# Substitutions in a minibinder against Cmr5

The target is the CRISPR type III-B/RAMP module-associated protein Cmr5 from Marinobacterium.

Target sequence: MSPRKSVETASRQQTIAQQRAGFALKKVLAVTPDKETANRFKAYANSLPAMIQTNGIGQALAFAKMKGNGRGPEASAWLALYKAVSEWLTTGERGIWPAQQDVMEAIVAGDQYQYQRAHAEAQALLSWIKQFARAEIAGDSHE

Starting minibinder: QTFEERALKSIQRMVKRLRNGIDEDEILSTLEAVVVLGELLMNMLGVDDITIYDDNGNVLTTIKEIKEIYKERKSQ

This is the structural model for those sequences.
Amino acid sequence: MSPRKSVETASRQQTIAQQRAGFALKKVLAVTPDKETANRFKAYANSLPAMIQTNGIGQALAFAKMKGNGRGPEASAWLALYKAVSEWLTTGERGIWPAQQDVMEAIVAGDQYQYQRAHAEAQALLSWIKQFARAEIAGDSHE
Amino acid sequence: QTFEERALKSIQRMVKRLRNGIDEDEILSTLEAVVVLGELLMNMLGVDDITIYDDNGNVLTTIKEIKEIYKERKSQ
């Protein structure tokens, strides 16, 4: 019987794509218990990539942070989406900026190279969030 | 439910969408999502492949099969 060496060797290493996908799924799963928040999160995850493309990551995230300030499912959904992107960009092994900084503070202090990397990473993360939100968050009437 | 169980359900739903027809511009990205999440799961579970079933227990596909479809489609 062959040892499981090849399987364990593969399981030791996660690609950046695997890490991004796992992170994105965890963030999507975190909003699913609140149906109203989850439905809005799904809609906003579909919108934010275009806002970043059109207005730049700084303006788009400032908007999301502003909308996340308040109460109710719209604010909760914007805040969850903002924090997912902020956490991905500022913490963890793959963060662009020092740990524990909020992404808006990091963007203000960062250079152009960091800004371009943040744009690319945010788009990559949001692509996964959008896909997983479609998979995990059914519409109110279309399950 | 564990993260692994939730991830497997997400894969199942995406595979169902692929089989039931989705917009052409979403096919490649959906295949990629299944492959990447499937590889994450194989790493976490320590297995070489994962079989994806429908809700009735019928086989839909495997992660290896989806990887071949993704490679083939991406090369076009």

All structures and binding outcomes here are predicted by computer, and none comes from an experiment.

## Helix 2 and the target's W128 and Q131

S29V ranks lower than the starting design, which serves as the parent. In the binder's second helix, S29 makes a hydrogen bond to the target's Q131. Valine has no hydroxyl to offer, and the variant cannot be placed on the target with confidence. This parent may depend on that bond, but without a reliable complex the cause is uncertain.

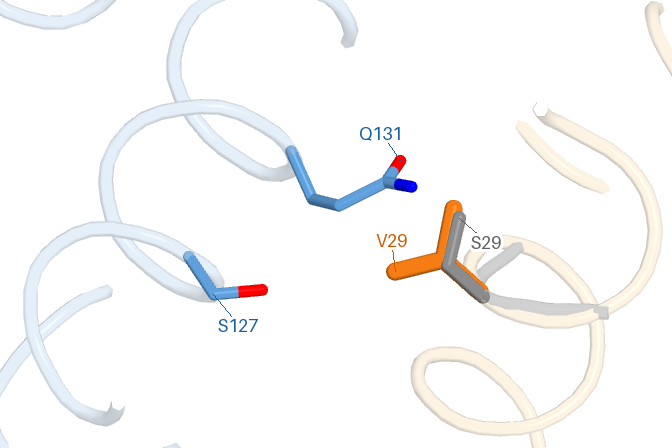
S29V overlaid on the parent's pose near target S127 and Q131, with the old side chain in gray, the new one in orange and target residues in blue. The close-ups each come from a single predicted structure, whose polar contacts are dashed; the discussion ignores those that don't recur across predictions.

E32Y is also inferior by the score. Binder E32, about a turn further along helix 2, lies against the target's W128. An aromatic ring might seem a natural partner for tryptophan, yet the tyrosine variant has no well-defined binding mode. The rigid ring may fit less easily than a flexible glutamate.

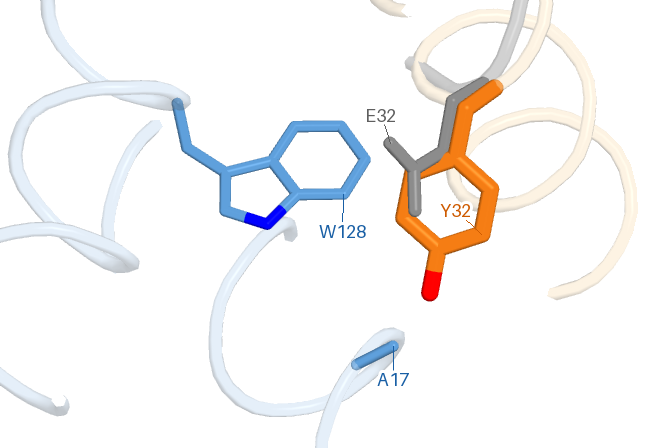
E32Y with target A17 and W128.

M14I+S29E+A33Q ranks far higher and becomes the parent. In helix 1, binder M14 touched the target's F132, whereas I14 rests against Q131. In helix 2, E29 bonds to target S127 where the serine bonded to Q131. Binder A33 met only W128, but the longer Q33 lies against both W128 and Q131 and makes hydrogen bonds to Q131 and to the side chain and backbone of S127.

Elsewhere, binder R6 gains a salt bridge to target E136, binder S10 meets target F132, and binder R17 bonds to target Q131. Binder L37 loses touch with target L25, and binder N43 loses its bond to target Q18. A fuller fit along the target's S127 to E136 stretch plausibly outweighs these losses, though the gain cannot be assigned to any one substitution.

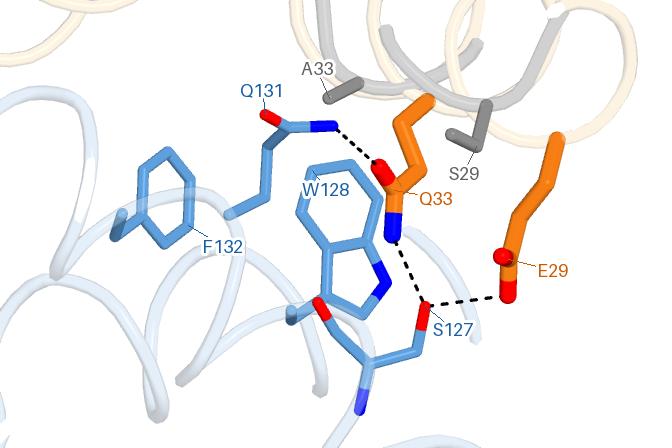
A33Q and S29E with target S127, W128, Q131 and F132.

## Helix 1 and its surroundings

K16Q ranks level with the parent and is not kept. Neither lysine nor glutamine at this helix 1 position has a lasting contact with the target, which probably explains why removing the charge matters so little.

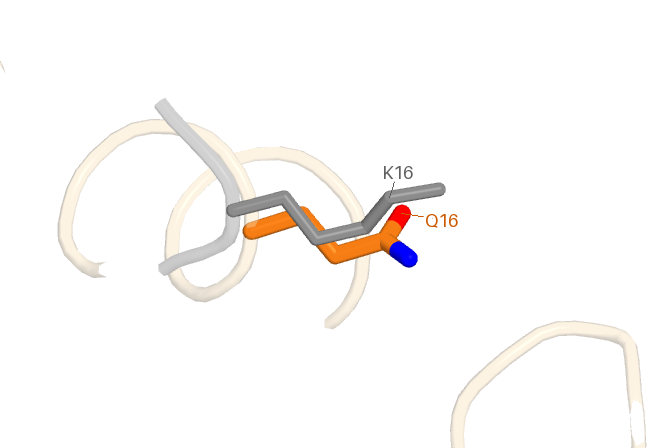
K16Q, with no target residue close enough to draw.

R6W is expected to hurt badly. Near the start of helix 1, binder R6 lies against the target's L29 and forms a salt bridge with its E136. Tryptophan touches both residues but cannot balance the glutamate's charge. Arginine seems to suit this spot because its hydrocarbon stem serves the leucine while its charged tip serves the acid.

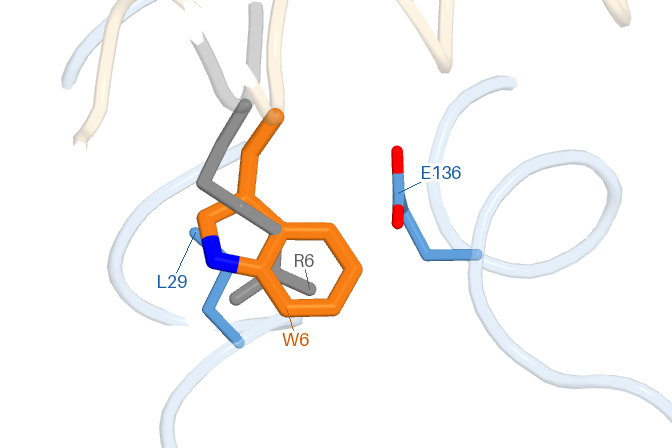
R6W with target L29 and E136.

A7G ranks higher and is carried forward. Alanine at this helix 1 position only grazes the target's L25, and glycine does the same. Since glycine usually makes a helix less stable, the gain is unexpected, and the contacts do not explain it.

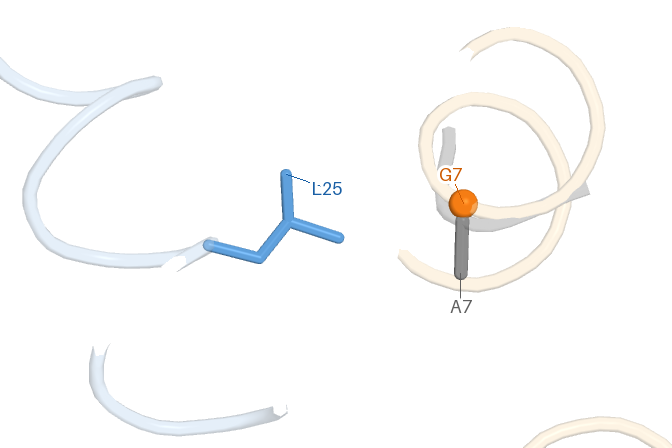
A7G with target L25.

E4P+I14L+L60I is far inferior by the score, so the parent stands. Binder E4 in helix 1 and L60 in the second strand have no regular target partners, while I14 by now sits against both Q131 and F132 of the target. No reliable complex emerges for the variant. Leucine may fit that surface differently, or the other two substitutions may disturb the binder's own fold, and these effects cannot be separated.

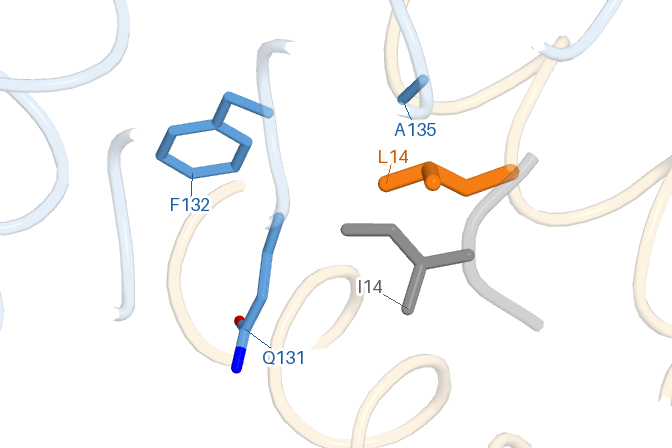
I14L with target Q131, F132 and A135.

With S10V, the design ranks higher and becomes the new parent. Binder S10, in helix 1, touched the target's F132 and made a hydrogen bond to its E136. Valine gives up the bond and lies against both residues. Around it, binder F3 reaches target L29, binder R6 bonds to target T32, and binder I14 meets target A135, although binder L37 loses contact with target W128. A small nonpolar side chain probably complements the phenylalanine better than a hydroxyl does, and the target's E136 still has binder R6 and R13 as charged partners.

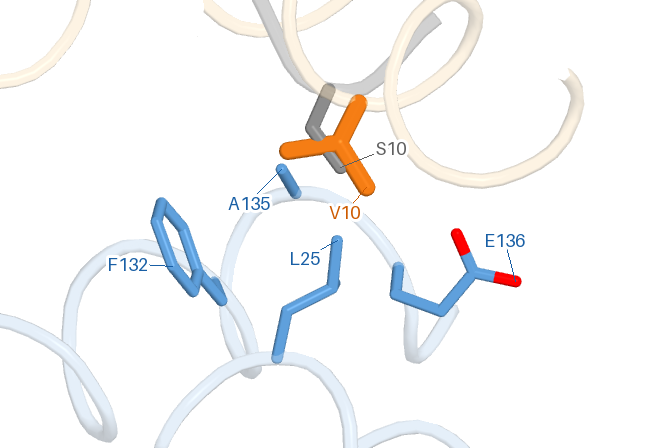
S10V with target L25, F132, A135 and E136.

## The two helices along target Q131 to E136

R13Q+E26R+L40I ranks far lower and is set aside. In the parent, helix 1 residue R13 forms a salt bridge with target E136, rests on target A135 and bonds to its backbone. In helix 2, E26 pairs with the target's R134, and L40 lies against its Q14 and Q18. The variant's position on the target is uncertain. It removes the charge from one ion pair, turns another into a likely repulsion and reshapes a packing residue, any of which could contribute.

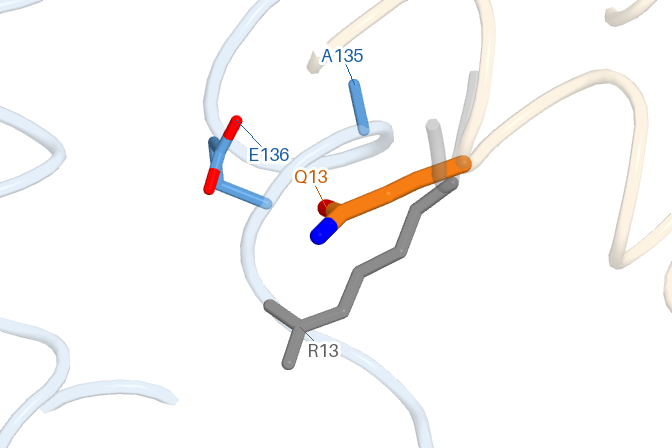
R13Q with target A135 and E136.

I14H alone is expected to hurt severely, and the parent is retained. Binder I14 fits against the target's Q131, F132 and A135, whereas with histidine the prediction settles on no convincing arrangement. A flat, polar ring is probably a poor replacement for a compact aliphatic group on this largely nonpolar patch.

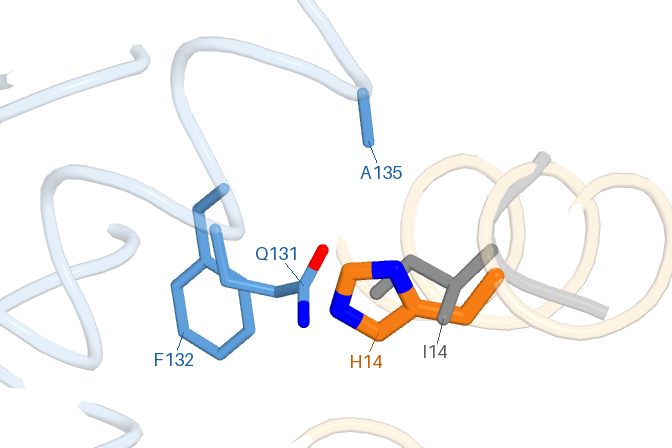
I14H overlaid on the parent's pose, with target Q131, F132 and A135.

For I14L+Q33A+L40M, the result is far inferior by the score. Binder L14 keeps only A135 of isoleucine's three target partners. Binder A33 still touches target W128 but loses the contact with Q131 and all of glutamine's hydrogen bonds. Binder M40 lies against target Q18 and G22 instead of Q14 and Q18. Binder N43 regains its bond to target Q18, while binder R17 no longer rests on target R134. Thinner coverage of the target's Q131 and F132 is a plausible cause, though the shift at binder position 40 may also matter.

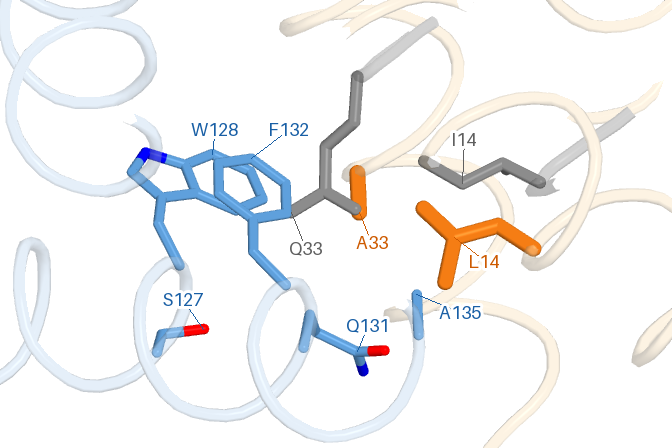
Q33A and I14L with target S127, W128, Q131, F132 and A135.

## Helix 2 from target S127 to Q18

E29N is expected neither to help nor to hurt, so glutamate stays. Asparagine makes a hydrogen bond to the target's S127 just as glutamate does, suggesting that this binder position needs neither the negative charge nor the extra length.

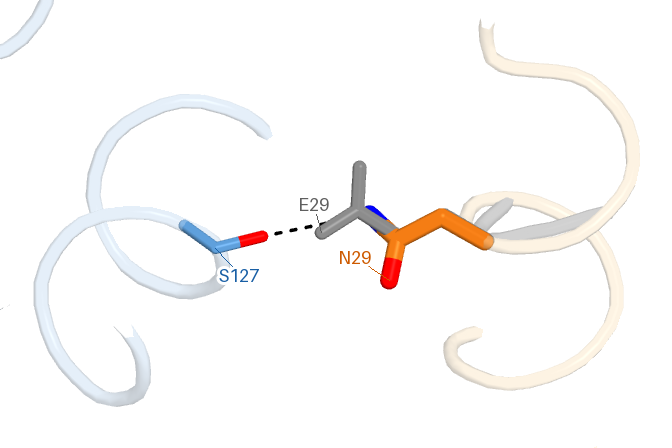
E29N with target S127.

Q33L ranks about even with the parent and is not adopted. Leucine gives up every hydrogen bond that glutamine makes to the target's S127 and Q131, but stays against W128 and Q131 and adds F132. Binder E32 picks up target W128 and binder L37 picks up target L25, while binder I14 and R17 lose their contact and bond, respectively, to target Q131. Nonpolar packing seems to compensate for the lost bonds. Filling the space beside the target's aromatic rings may therefore matter more than whether the side chain is polar.

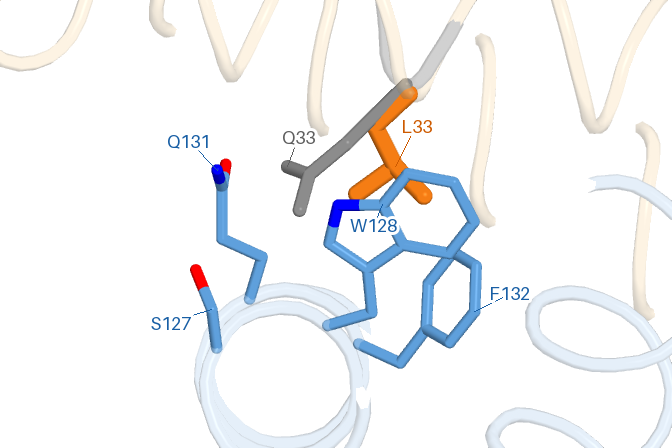
Q33L with target S127, W128, Q131 and F132.

L40I by itself ranks far lower than the parent. Binder L40 lies against the target's Q14 and Q18, and the isoleucine variant yields no trustworthy complex. The two side chains have the same atoms, but isoleucine branches next to the backbone, so shape is the likely problem. This substitution could have been enough to account for the drop with R13Q+E26R+L40I, which therefore says little about the two salt bridges.

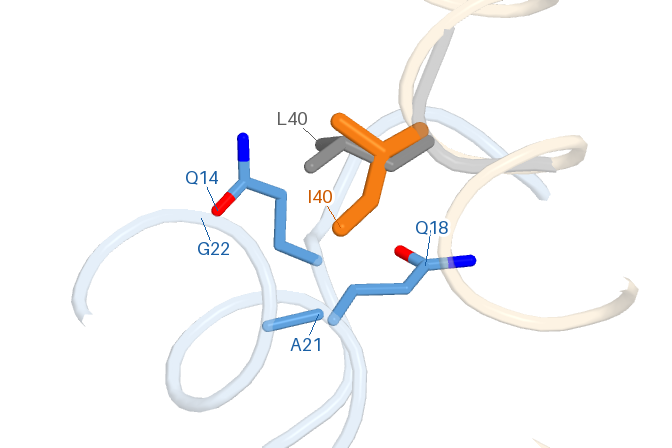
L40I overlaid on the parent's pose, with target Q14, Q18, A21 and G22.

## The patch around target F132 and its edges

I14Q+Q33E+L40F is expected to hurt a great deal and is dropped. The parent's I14 and Q33 together cover the target's W128, Q131, F132 and A135, and its L40 meets target Q14 and Q18. None of these contacts can be followed in the variant, whose placement is doubtful. A polar group at binder position 14, a charge without amide hydrogens at 33 and a bulky ring at 40 are all possible causes.

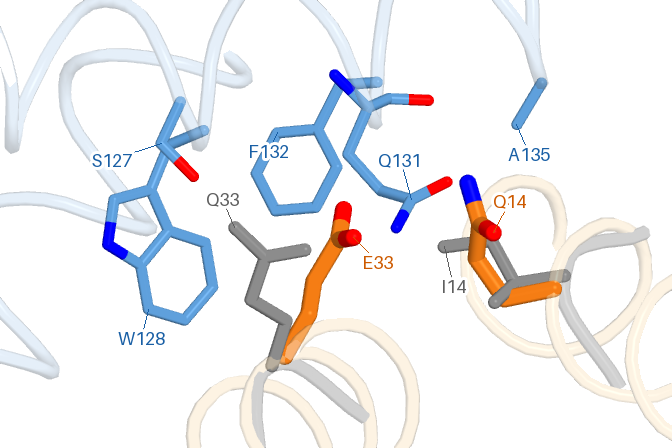
Q33E and I14Q overlaid on the parent's pose, with target S127, W128, Q131, F132 and A135.

V10I+T30I+L37N likewise ranks far lower. In the parent, V10 touches the target's F132 and E136, while in helix 2, T30 bonds to target Q131 and L37 rests on target F132. The variant has no dependable binding mode. Isoleucine could crowd position 10 and cannot make threonine's bond at 30, and asparagine brings a polar group toward the phenylalanine. How much each contributes is unknown.

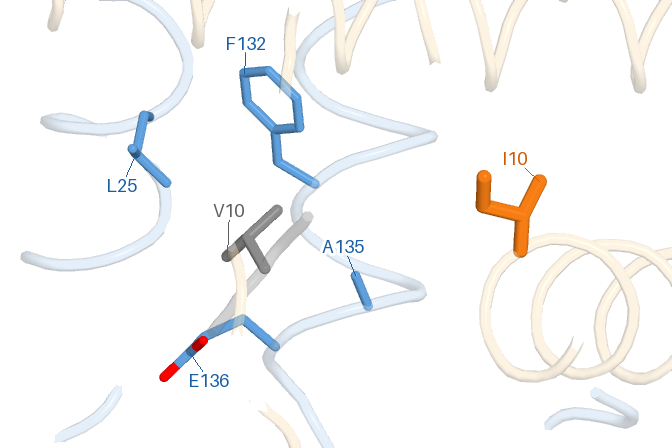
V10I overlaid on the parent's pose, with target L25, F132, A135 and E136.

E29P is roughly equal by the score, leaving the parent unchanged. Binder E29 bonds to target S127, whereas proline makes no persistent target contact. Binder Q33 also loses a bond to target S127, and binder V10 loses touch with target E136. A hydrogen bond from position 29 thus appears dispensable in this parent, even though proline often strains a helix. The earlier drop with S29V may be particular to the starting design.

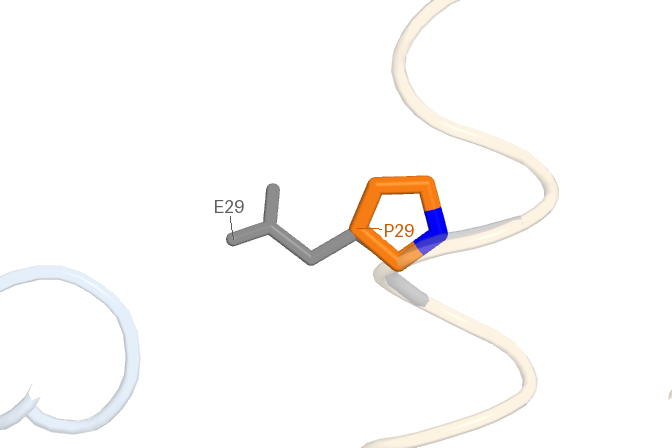
E29P with the parent laid onto the variant's pose and no target residue near enough to draw.

R13G ranks lower and is not kept. Glycine only brushes the target's A135, losing arginine's close contact, its bond to the A135 backbone and its salt bridge with E136. Binder V10 gains a contact with target L25, which apparently does not make up for them. Added flexibility in helix 1 may also play a part.

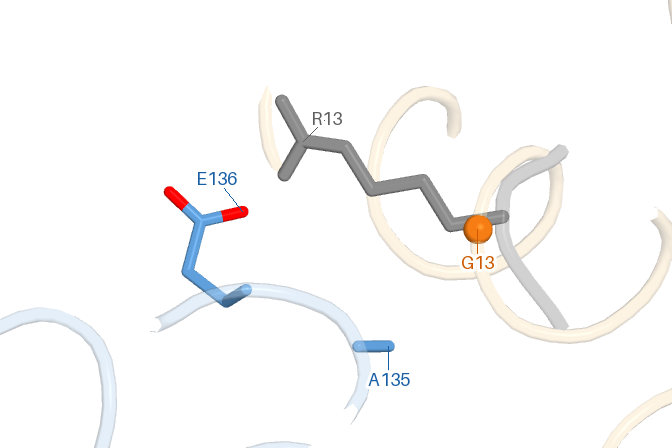
R13G with target A135 and E136.

## The resulting interface

The best design carries A7G+S10V+M14I+S29E+A33Q. It ranks far higher than the starting design, and its interface is predicted with confidence.

Final sequence: QTFEERGLKVIQRIVKRLRNGIDEDEILETLEQVVVLGELLMNMLGVDDITIYDDNGNVLTTIKEIKEIYKERKSQ

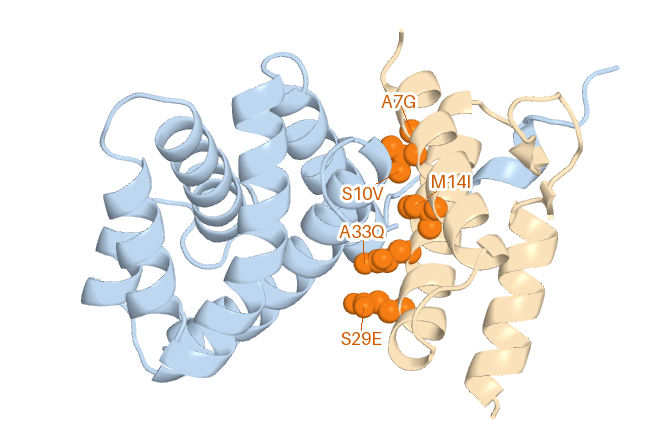
The whole final complex, with the target in pale blue, the binder in pale orange and side chains that differ from the start as orange spheres.

The predictions favor a binder whose two helices cover the target's W128, Q131, F132 and A135. At the center, they prefer compact nonpolar side chains, with valine at binder position 10 and isoleucine at 14, and either glutamine or leucine at 33. Leucine appears important at binder position 40, against target Q14 and Q18. Beside this core, the predictions favor arginines at binder positions 6 and 13, both paired with target E136. Glycine is preferred to alanine at binder position 7 for reasons that remain unclear.

Other modelled contacts are never tested singly: binder F3 with target L25, K26 and L29; binder R17 and T30 with target Q131; binder E26 with target R134; binder V36 with target A17, Q18 and W128; and binder L37 with target F132. Binder R17 also sits close to the like-charged target R134.

Binder position 16 accepts glutamine, and position 29 accepts glutamate, asparagine or proline in the improved design. The predictions argue against tryptophan at 6, glycine at 13, histidine at 14 and isoleucine at 40, and, in the starting design, against valine at 29 and tyrosine at 32.